An arginine, set beside a lysine on a surface loop, was the landmark of this site on arsenate reductase from Ignatzschineria. The starting nanobody met it with an aspartate from its third complementarity-determining region (CDR3). All structures and binding effects described here were computed, and none was measured.

Target: MIVYGIKNCDTMKKAFTWLDNHKIDYQFQDYRNPPLPAETLLELIDKIGLDQLVNKRSTSWRALSESEKKSVMERSEAVAILQAHPTLIKRPVVVTADQAFVGFSDALYSETFLK

Starting nanobody: QVQLVESGGGLVQPGGSLRLSCAASGFTLSEHTMNWVRQPPGKGLEWVSGIEADDGGATYADSVEGRFTIIRDNDKKMVYLQMTSLKTEDTAVYYCAREDLSYDSYDESDLIVEGQGTQVTVSS

Co-folded model of the target and the binder:
């Protein structure tokens, strides 16, 4: 299981604490360094959807031009913009063998991992 | 308890400069994306600038880019807005805000403020 995001971020630390307390193993990877590969981003877009994947509350989103805001919501153009501005991507991103999802809540992680 | 206290506003002439301060307490500042938001007289909240968590980059609204600089000092638990070349349209109450990453409730454009703000008035 891989968890992508920014390690020194409050939401990420809540997710790590939850996973550690429940003894769930994971690898962390910062999605800024290096940016996620195109193949990984396309998989996330197909599994999650750009509507869920893109953080429209981020400062990166607020700074995009109107043209860029349209382009990042289109599968054919999104990858380049997401690679240039990784913080547009919601965090944490969790990728397991058969699913991918974004965000953290106790309810989401309990439903996902403690069935 | 999370607390954000804005200060440094005042009356200034067009073309002048001011530095706003935001004192943060009750959380680890470096772990949060921080924003400046303003409310012009009789208008709604308008995003001004943001600075990403974990030494991330700064961003600016088009109307202030090149004139304003957002600065974070994690050791002092302060966020600043250095304003130069001030214009009458910069007149507003300025607020410091944390980015909300809950993803669970609001319109993507919602801006939420917690402090009392600091008044900036640009007038000749």

Numbering runs sequentially along each chain, without an antibody scheme, and the landmark is target R57.

## Round 1: N35Q

N35Q against the starting design gave a predicted binding advantage to the variant, which became the running best. Just past CDR1, the asparagine had only grazed target T59, whereas glutamine rested against it. The extra methylene probably supplied useful reach in this background.

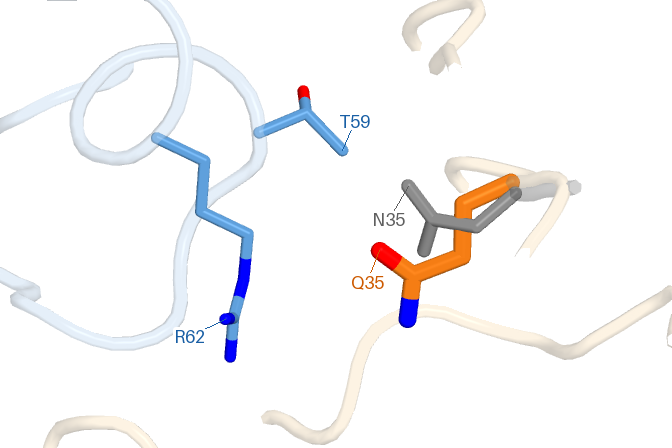
N35Q near target T59 and R62, with the old side chain gray, the new one orange and target residues blue. These views use one predicted model apiece and draw its polar contacts as dashes; the discussion ignores those that don't recur across predictions.

## Round 2: E99D

E99D was predicted to bind more weakly than the running best. At the base of CDR3, E99 had leaned on target S58 and hydrogen-bonded to the backbone of target T59. Aspartate kept the charge but apparently lacked the reach. Binder E52 also lost its hydrogen bonds to target S60 and T87, and binder D100 its salt bridge to target R57.

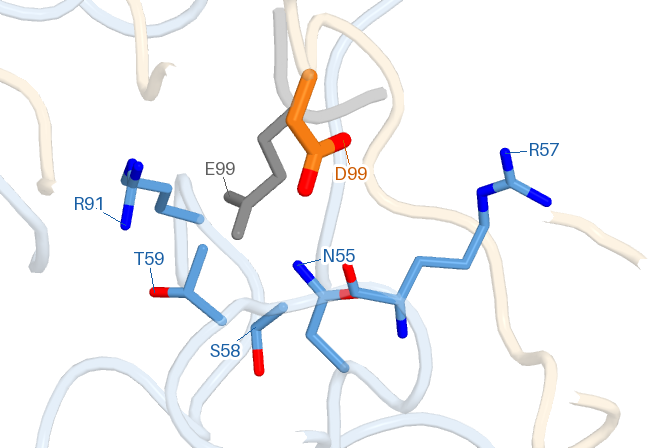
E99D near target R57, S58 and T59.

## Round 3: E99N

Honestly, E99N looked like a long step backward in the prediction. No reliable binding pose emerged, so there were no new contacts to inspect. Asparagine gives up glutamate's charge as well as its length, and the combined loss may have been too much beside the target's basic loop.

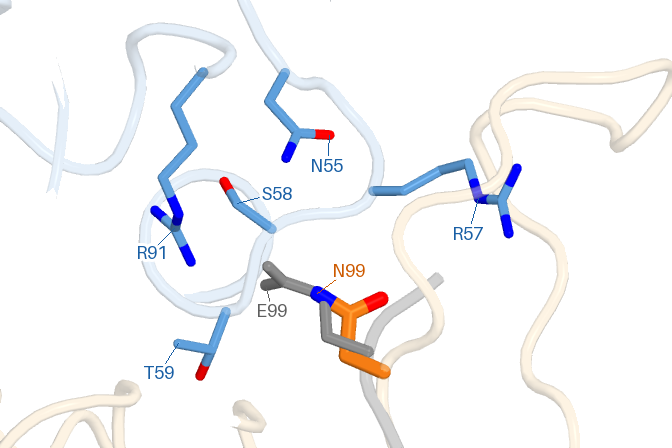
E99N beside target R57, S58 and T59.

## Round 4: E99S

With E99S, predicted binding dropped below the running best. Serine found no consistent partner, and binder E52 and D100 lost the same interactions as with aspartate. Gains elsewhere, including a salt bridge from E52 to target R91, evidently did not compensate.

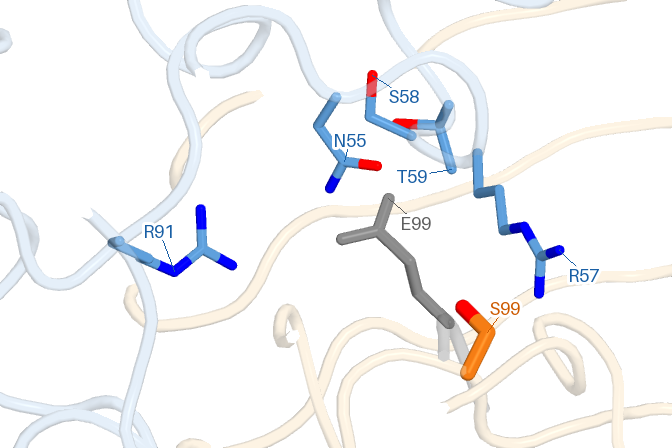
E99S with target S58, T59 and R91.

## Round 5: D54G and E99Y

D54G with E99Y left a large predicted advantage to the running best, and the variant could not be placed with confidence. In CDR2, D54 had lain against target I6 and N8, hydrogen-bonded to N8 and paired with target R32. Glycine removed that side chain while tyrosine put a bulky ring in place of E99. Either change could have been responsible.

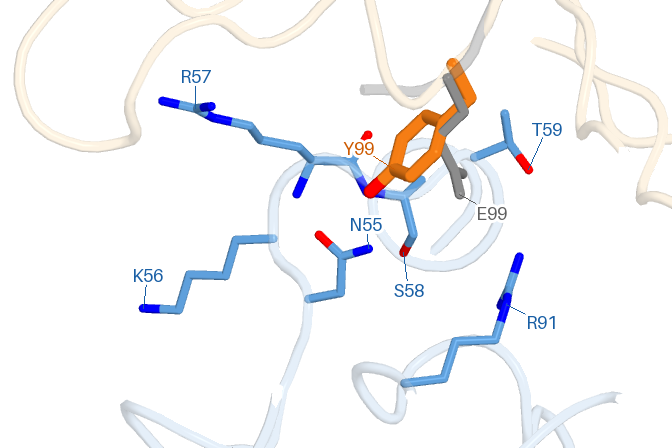
E99Y, laid onto the earlier design's pose, near target R57, S58 and T59.

## Round 6: D54T

D54T was computed to be far weaker than the running best, with no dependable pose. Threonine can hydrogen-bond, but it is branched and neutral and cannot replace a salt bridge to target R32. That suggested the carboxylate mattered, although aspartate may also have suited the shape of the CDR2 turn.

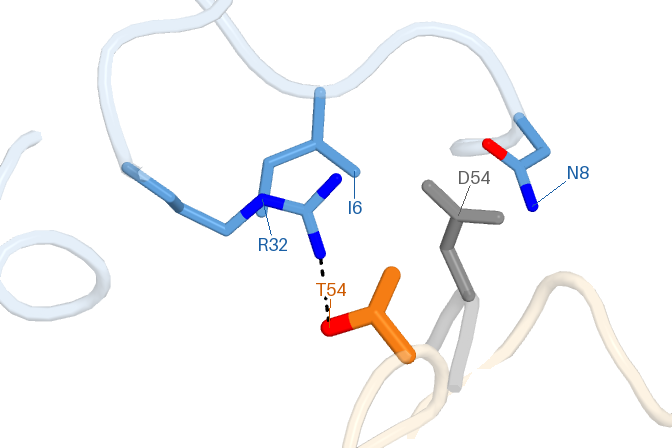
D54T near target I6, N8 and R32.

## Round 7: A53R

A53R looked like a major predicted setback against the running best and gave no trustworthy pose. The small CDR2 alanine had only brushed target R32. Arginine plausibly brought too much bulk, along with positive charge, to an already basic surface.

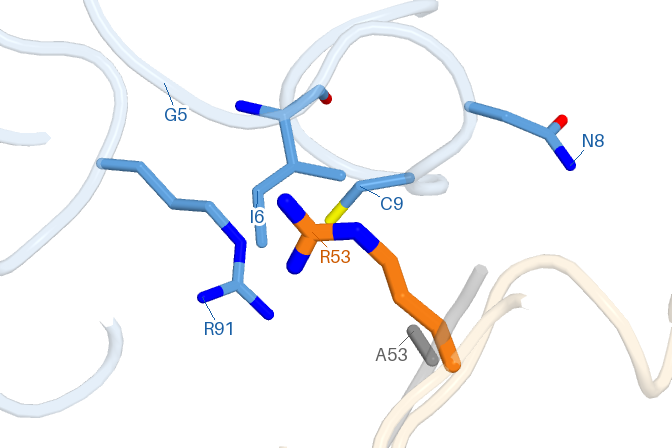
A53R, laid onto the earlier design's pose, near target I6, N8, C9 and R91.

## Round 8: T33I and Y103K

Given T33I and Y103K, predicted binding rose, and both were carried forward. The local contacts did not explain it. In CDR1, T33 had rested on target T59, which isoleucine only skimmed. In CDR3, Y103 had lain against target N55, K90 and G103 and hydrogen-bonded to the backbone of target R91, while lysine merely grazed target R57.

The benefit may have come from rearrangement elsewhere. Binder E52 traded its hydrogen bonds for a salt bridge to target R91, binder Q35 hydrogen-bonded to target R62, and binder T59 to the backbone of target T59. Neither change could be credited alone.

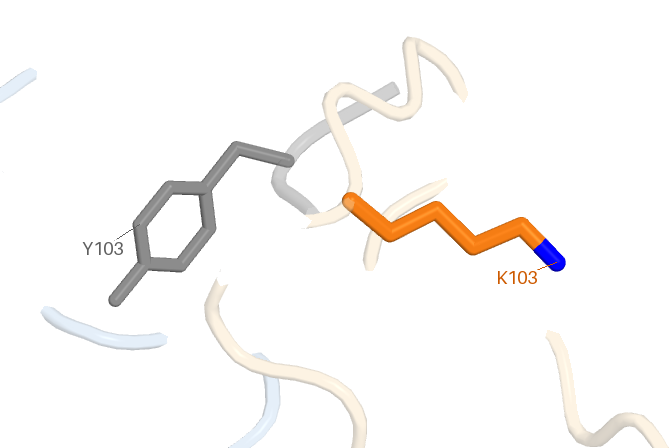
Y103K, with the old binder laid onto the new pose and no target residue close enough to draw.

## Round 9: G56P

G56P against the running best: a large predicted advantage to the running best. This CDR2 glycine had scarcely touched target R32, and the variant had no reliable pose. Proline restricts the backbone, so it may have distorted the turn that presented binder D54.

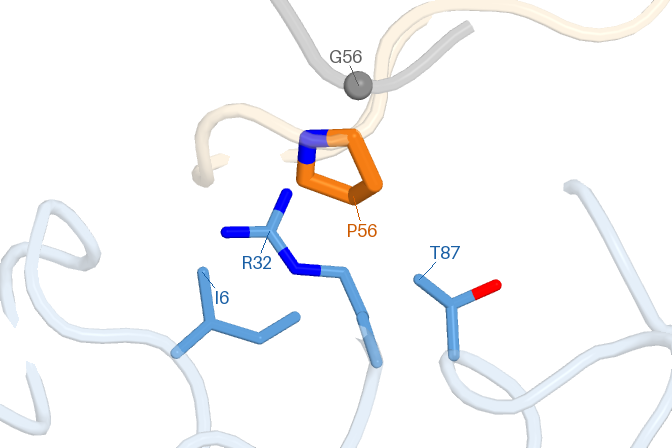
G56P near target I6, R32 and T87.

## Round 10: G50D

G50D was modelled as far weaker than the running best, without a credible pose. G50 sat on the strand leading into CDR2, just brushing target T59. There was probably little room there for a side chain, particularly a charged one that is costly to bury.

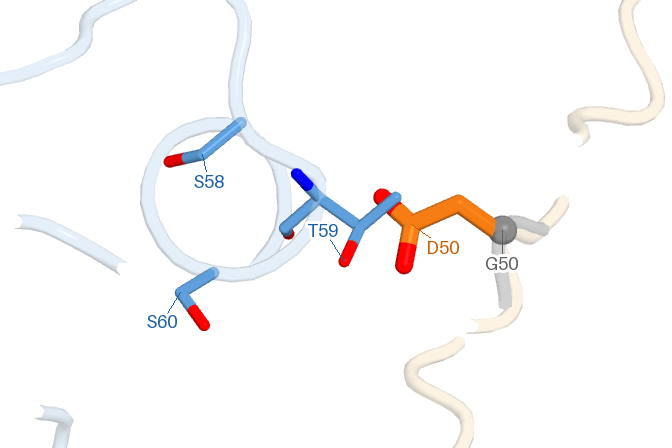
G50D, laid onto the earlier design's pose, beside target S58, T59 and S60.

## Round 11: D110F and L111I

Honestly, D110F with L111I looked like a wash in the prediction, and the running best stood. Before and after, these late CDR3 positions only skirted target R62, with position 110 also near target R57. They seemed too peripheral for their chemistry to matter much, and a new hydrogen bond from binder E108 to target W61 brought no evident net gain.

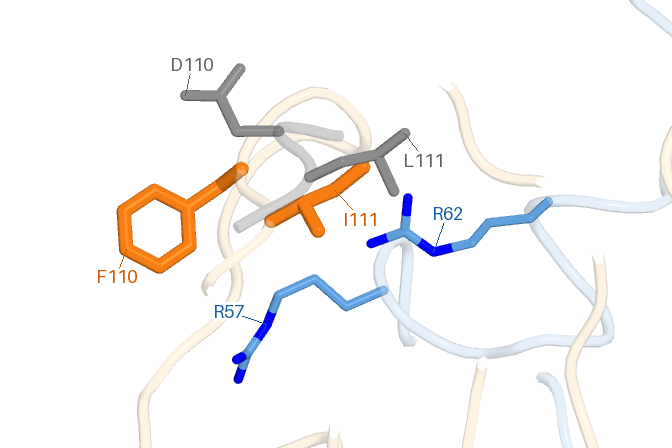
D110F and L111I near target R57 and R62.

## Round 12: S30E and E108D

With S30E and E108D, predicted binding rose, making this the running best. In CDR1, glutamate hydrogen-bonded to target N8 as serine had. In CDR3, position 108 went from glancing contact with target K56 and R62 to equally light contact with target R57. Extra negative charge may have suited the basic site, but the contacts neither explained the gain nor singled out a change.

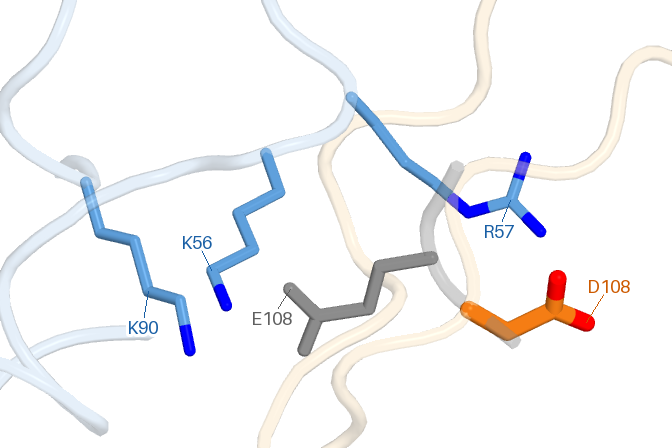
E108D near target K56, R57 and K90.

## Round 13: E99D

E99D, tried in this newer background, left the predicted advantage with the running best. By now E99 lay against target R57 and formed salt bridges with it and with target R62. Aspartate hardly reached R57. The partners differed from those in round 2, yet length again appeared necessary to deliver the charge.

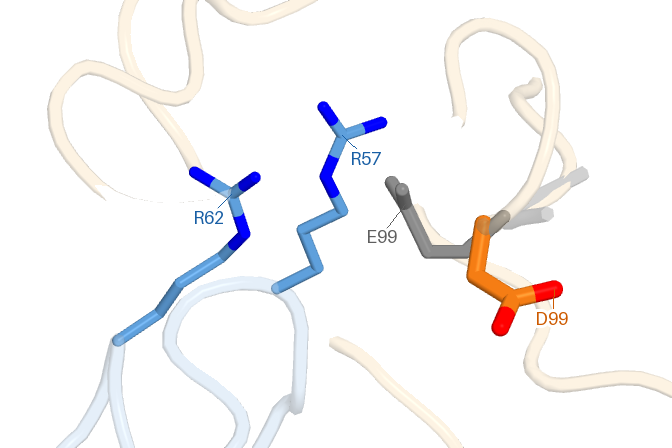
E99D beside target R57 and R62.

## Round 14: E31D and G50A

E31D with G50A was predicted to be much weaker than the running best, and its pose was uncertain. In CDR1, E31 had lain along target C9, D10 and K13, with a main-chain hydrogen bond to D10 and a salt bridge to K13. A shorter acid might miss the lysine while remaining near the like charge of D10. Alternatively, alanine at binder position 50 might crowd target T59; the pair did not separate these possibilities.

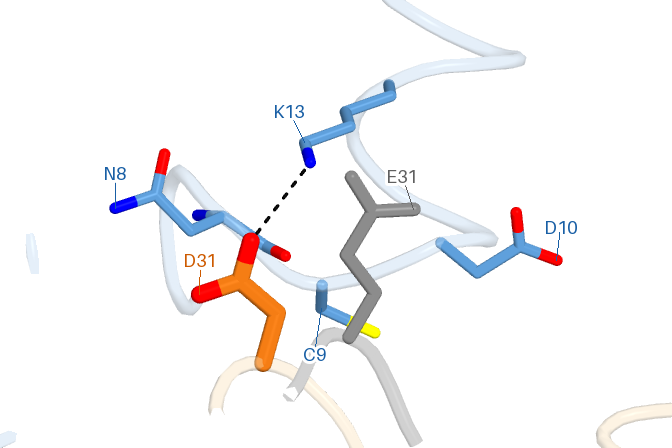
E31D near target N8, C9, D10 and K13.

## Round 15: Q35N

Q35N looked like a predicted improvement and became the running best, restoring the starting residue. Glutamine by then only grazed target R62, and asparagine lightly touched target T59 and R62, while binder L101 newly settled against target R57. Set beside round 1, this suggested that the preferred length at position 35 depended on its surroundings.

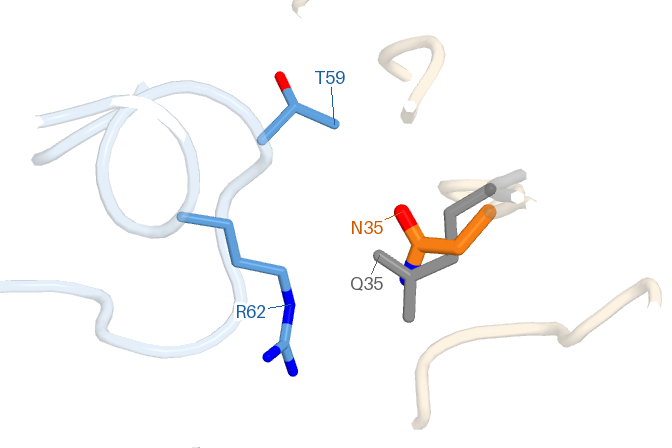
Q35N near target T59 and R62.

## Round 16: Y106E and S109D

Given Y106E and S109D, predicted binding fell below the running best. In CDR3, Y106 had rested on target N55 and K90 and hydrogen-bonded to the backbone of target R91, much as binder Y103 once did. Binder S109 had contacted target K56 and made a backbone hydrogen bond with target R62.

Neither new acid held a consistent contact. Binder D108 also lost its salt bridge to target R57, although binder D55 gained one to target R32. Added charge was apparently a poor substitute for fit.

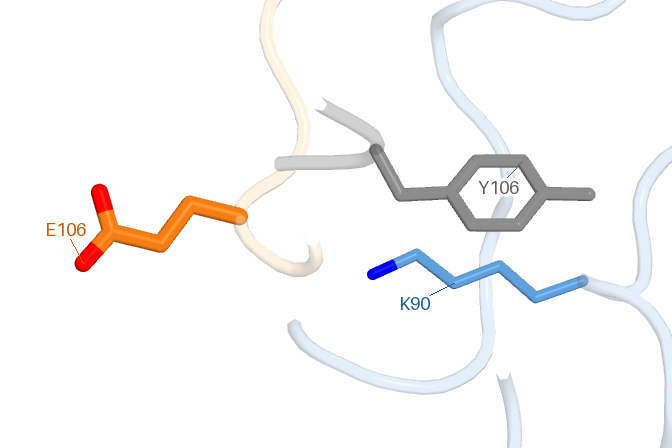
Y106E near target K90, with the old binder laid onto the new pose.

## Round 17: I33V

I33V gave the running best a wide predicted advantage. Isoleucine had only brushed target R57, S58, T59 and R91, and valine retained light contact with the latter pair. Elsewhere, binder E99 lost its salt bridges to target R57 and R62, hydrogen-bonding to target N55 instead, and binder L101 came off R57. Isoleucine's extra carbon may therefore have helped hold CDR3 in position.

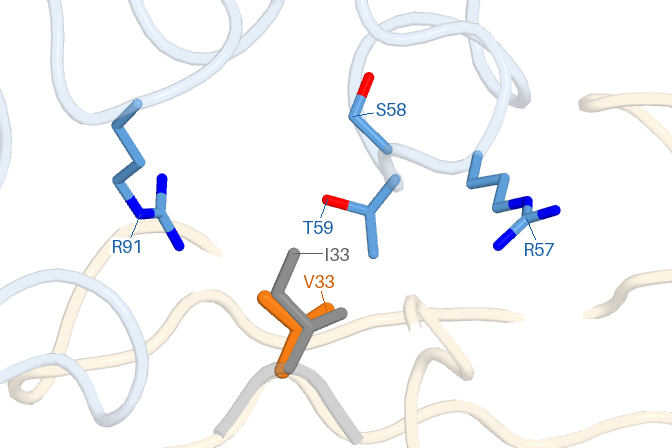
I33V near target R57, S58, T59 and R91.

## The final design

The best design overall came from round 15 and was predicted to bind far better than the start, with a confidently modelled interface. It carried S30E, T33I, Y103K and E108D.

Final nanobody: QVQLVESGGGLVQPGGSLRLSCAASGFTLEEHIMNWVRQPPGKGLEWVSGIEADDGGATYADSVEGRFTIIRDNDKKMVYLQMTSLKTEDTAVYYCAREDLSKDSYDDSDLIVEGQGTQVTVSS

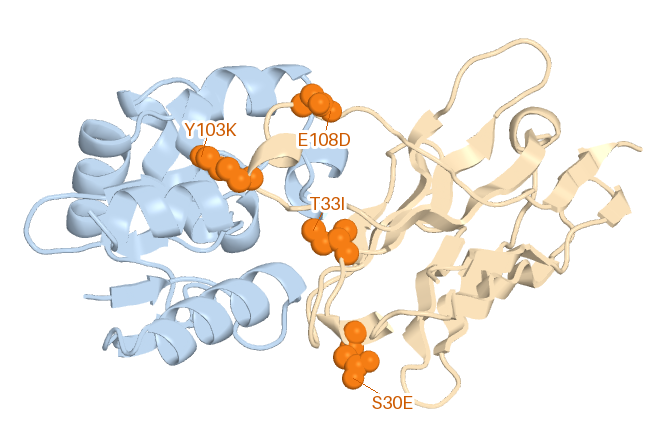
The final complex, with the target pale blue, the binder pale orange and side chains that differ from the start as orange spheres.

## What this target wanted

The predictions favored acids placed to reach particular basic residues. In the final model, binder E31 paired with target K13, E52 with target R91, D54 with target R32, E99 with target R57 and R62, D107 with target K90, and D108 with target R57.

Close packing accompanied those charges: binder W47 on target R62 and A63, binder L101 on target R57, and binder Y106 on target N55 and K90. Binder K103, nearly detached when introduced, ended up against target G103, S105 and L108, with hydrogen bonds to the neighboring backbone. Isoleucine was strongly preferred to valine at binder position 33, while the better amide at 35 depended on context.

The predictions disfavored shortening or neutralizing binder E99, replacing D54, putting arginine at 53, and giving up the glycines at 50 and 56. They favored negative charge where it could reach a partner, but not in place of the fitted Y106 and S109 pair.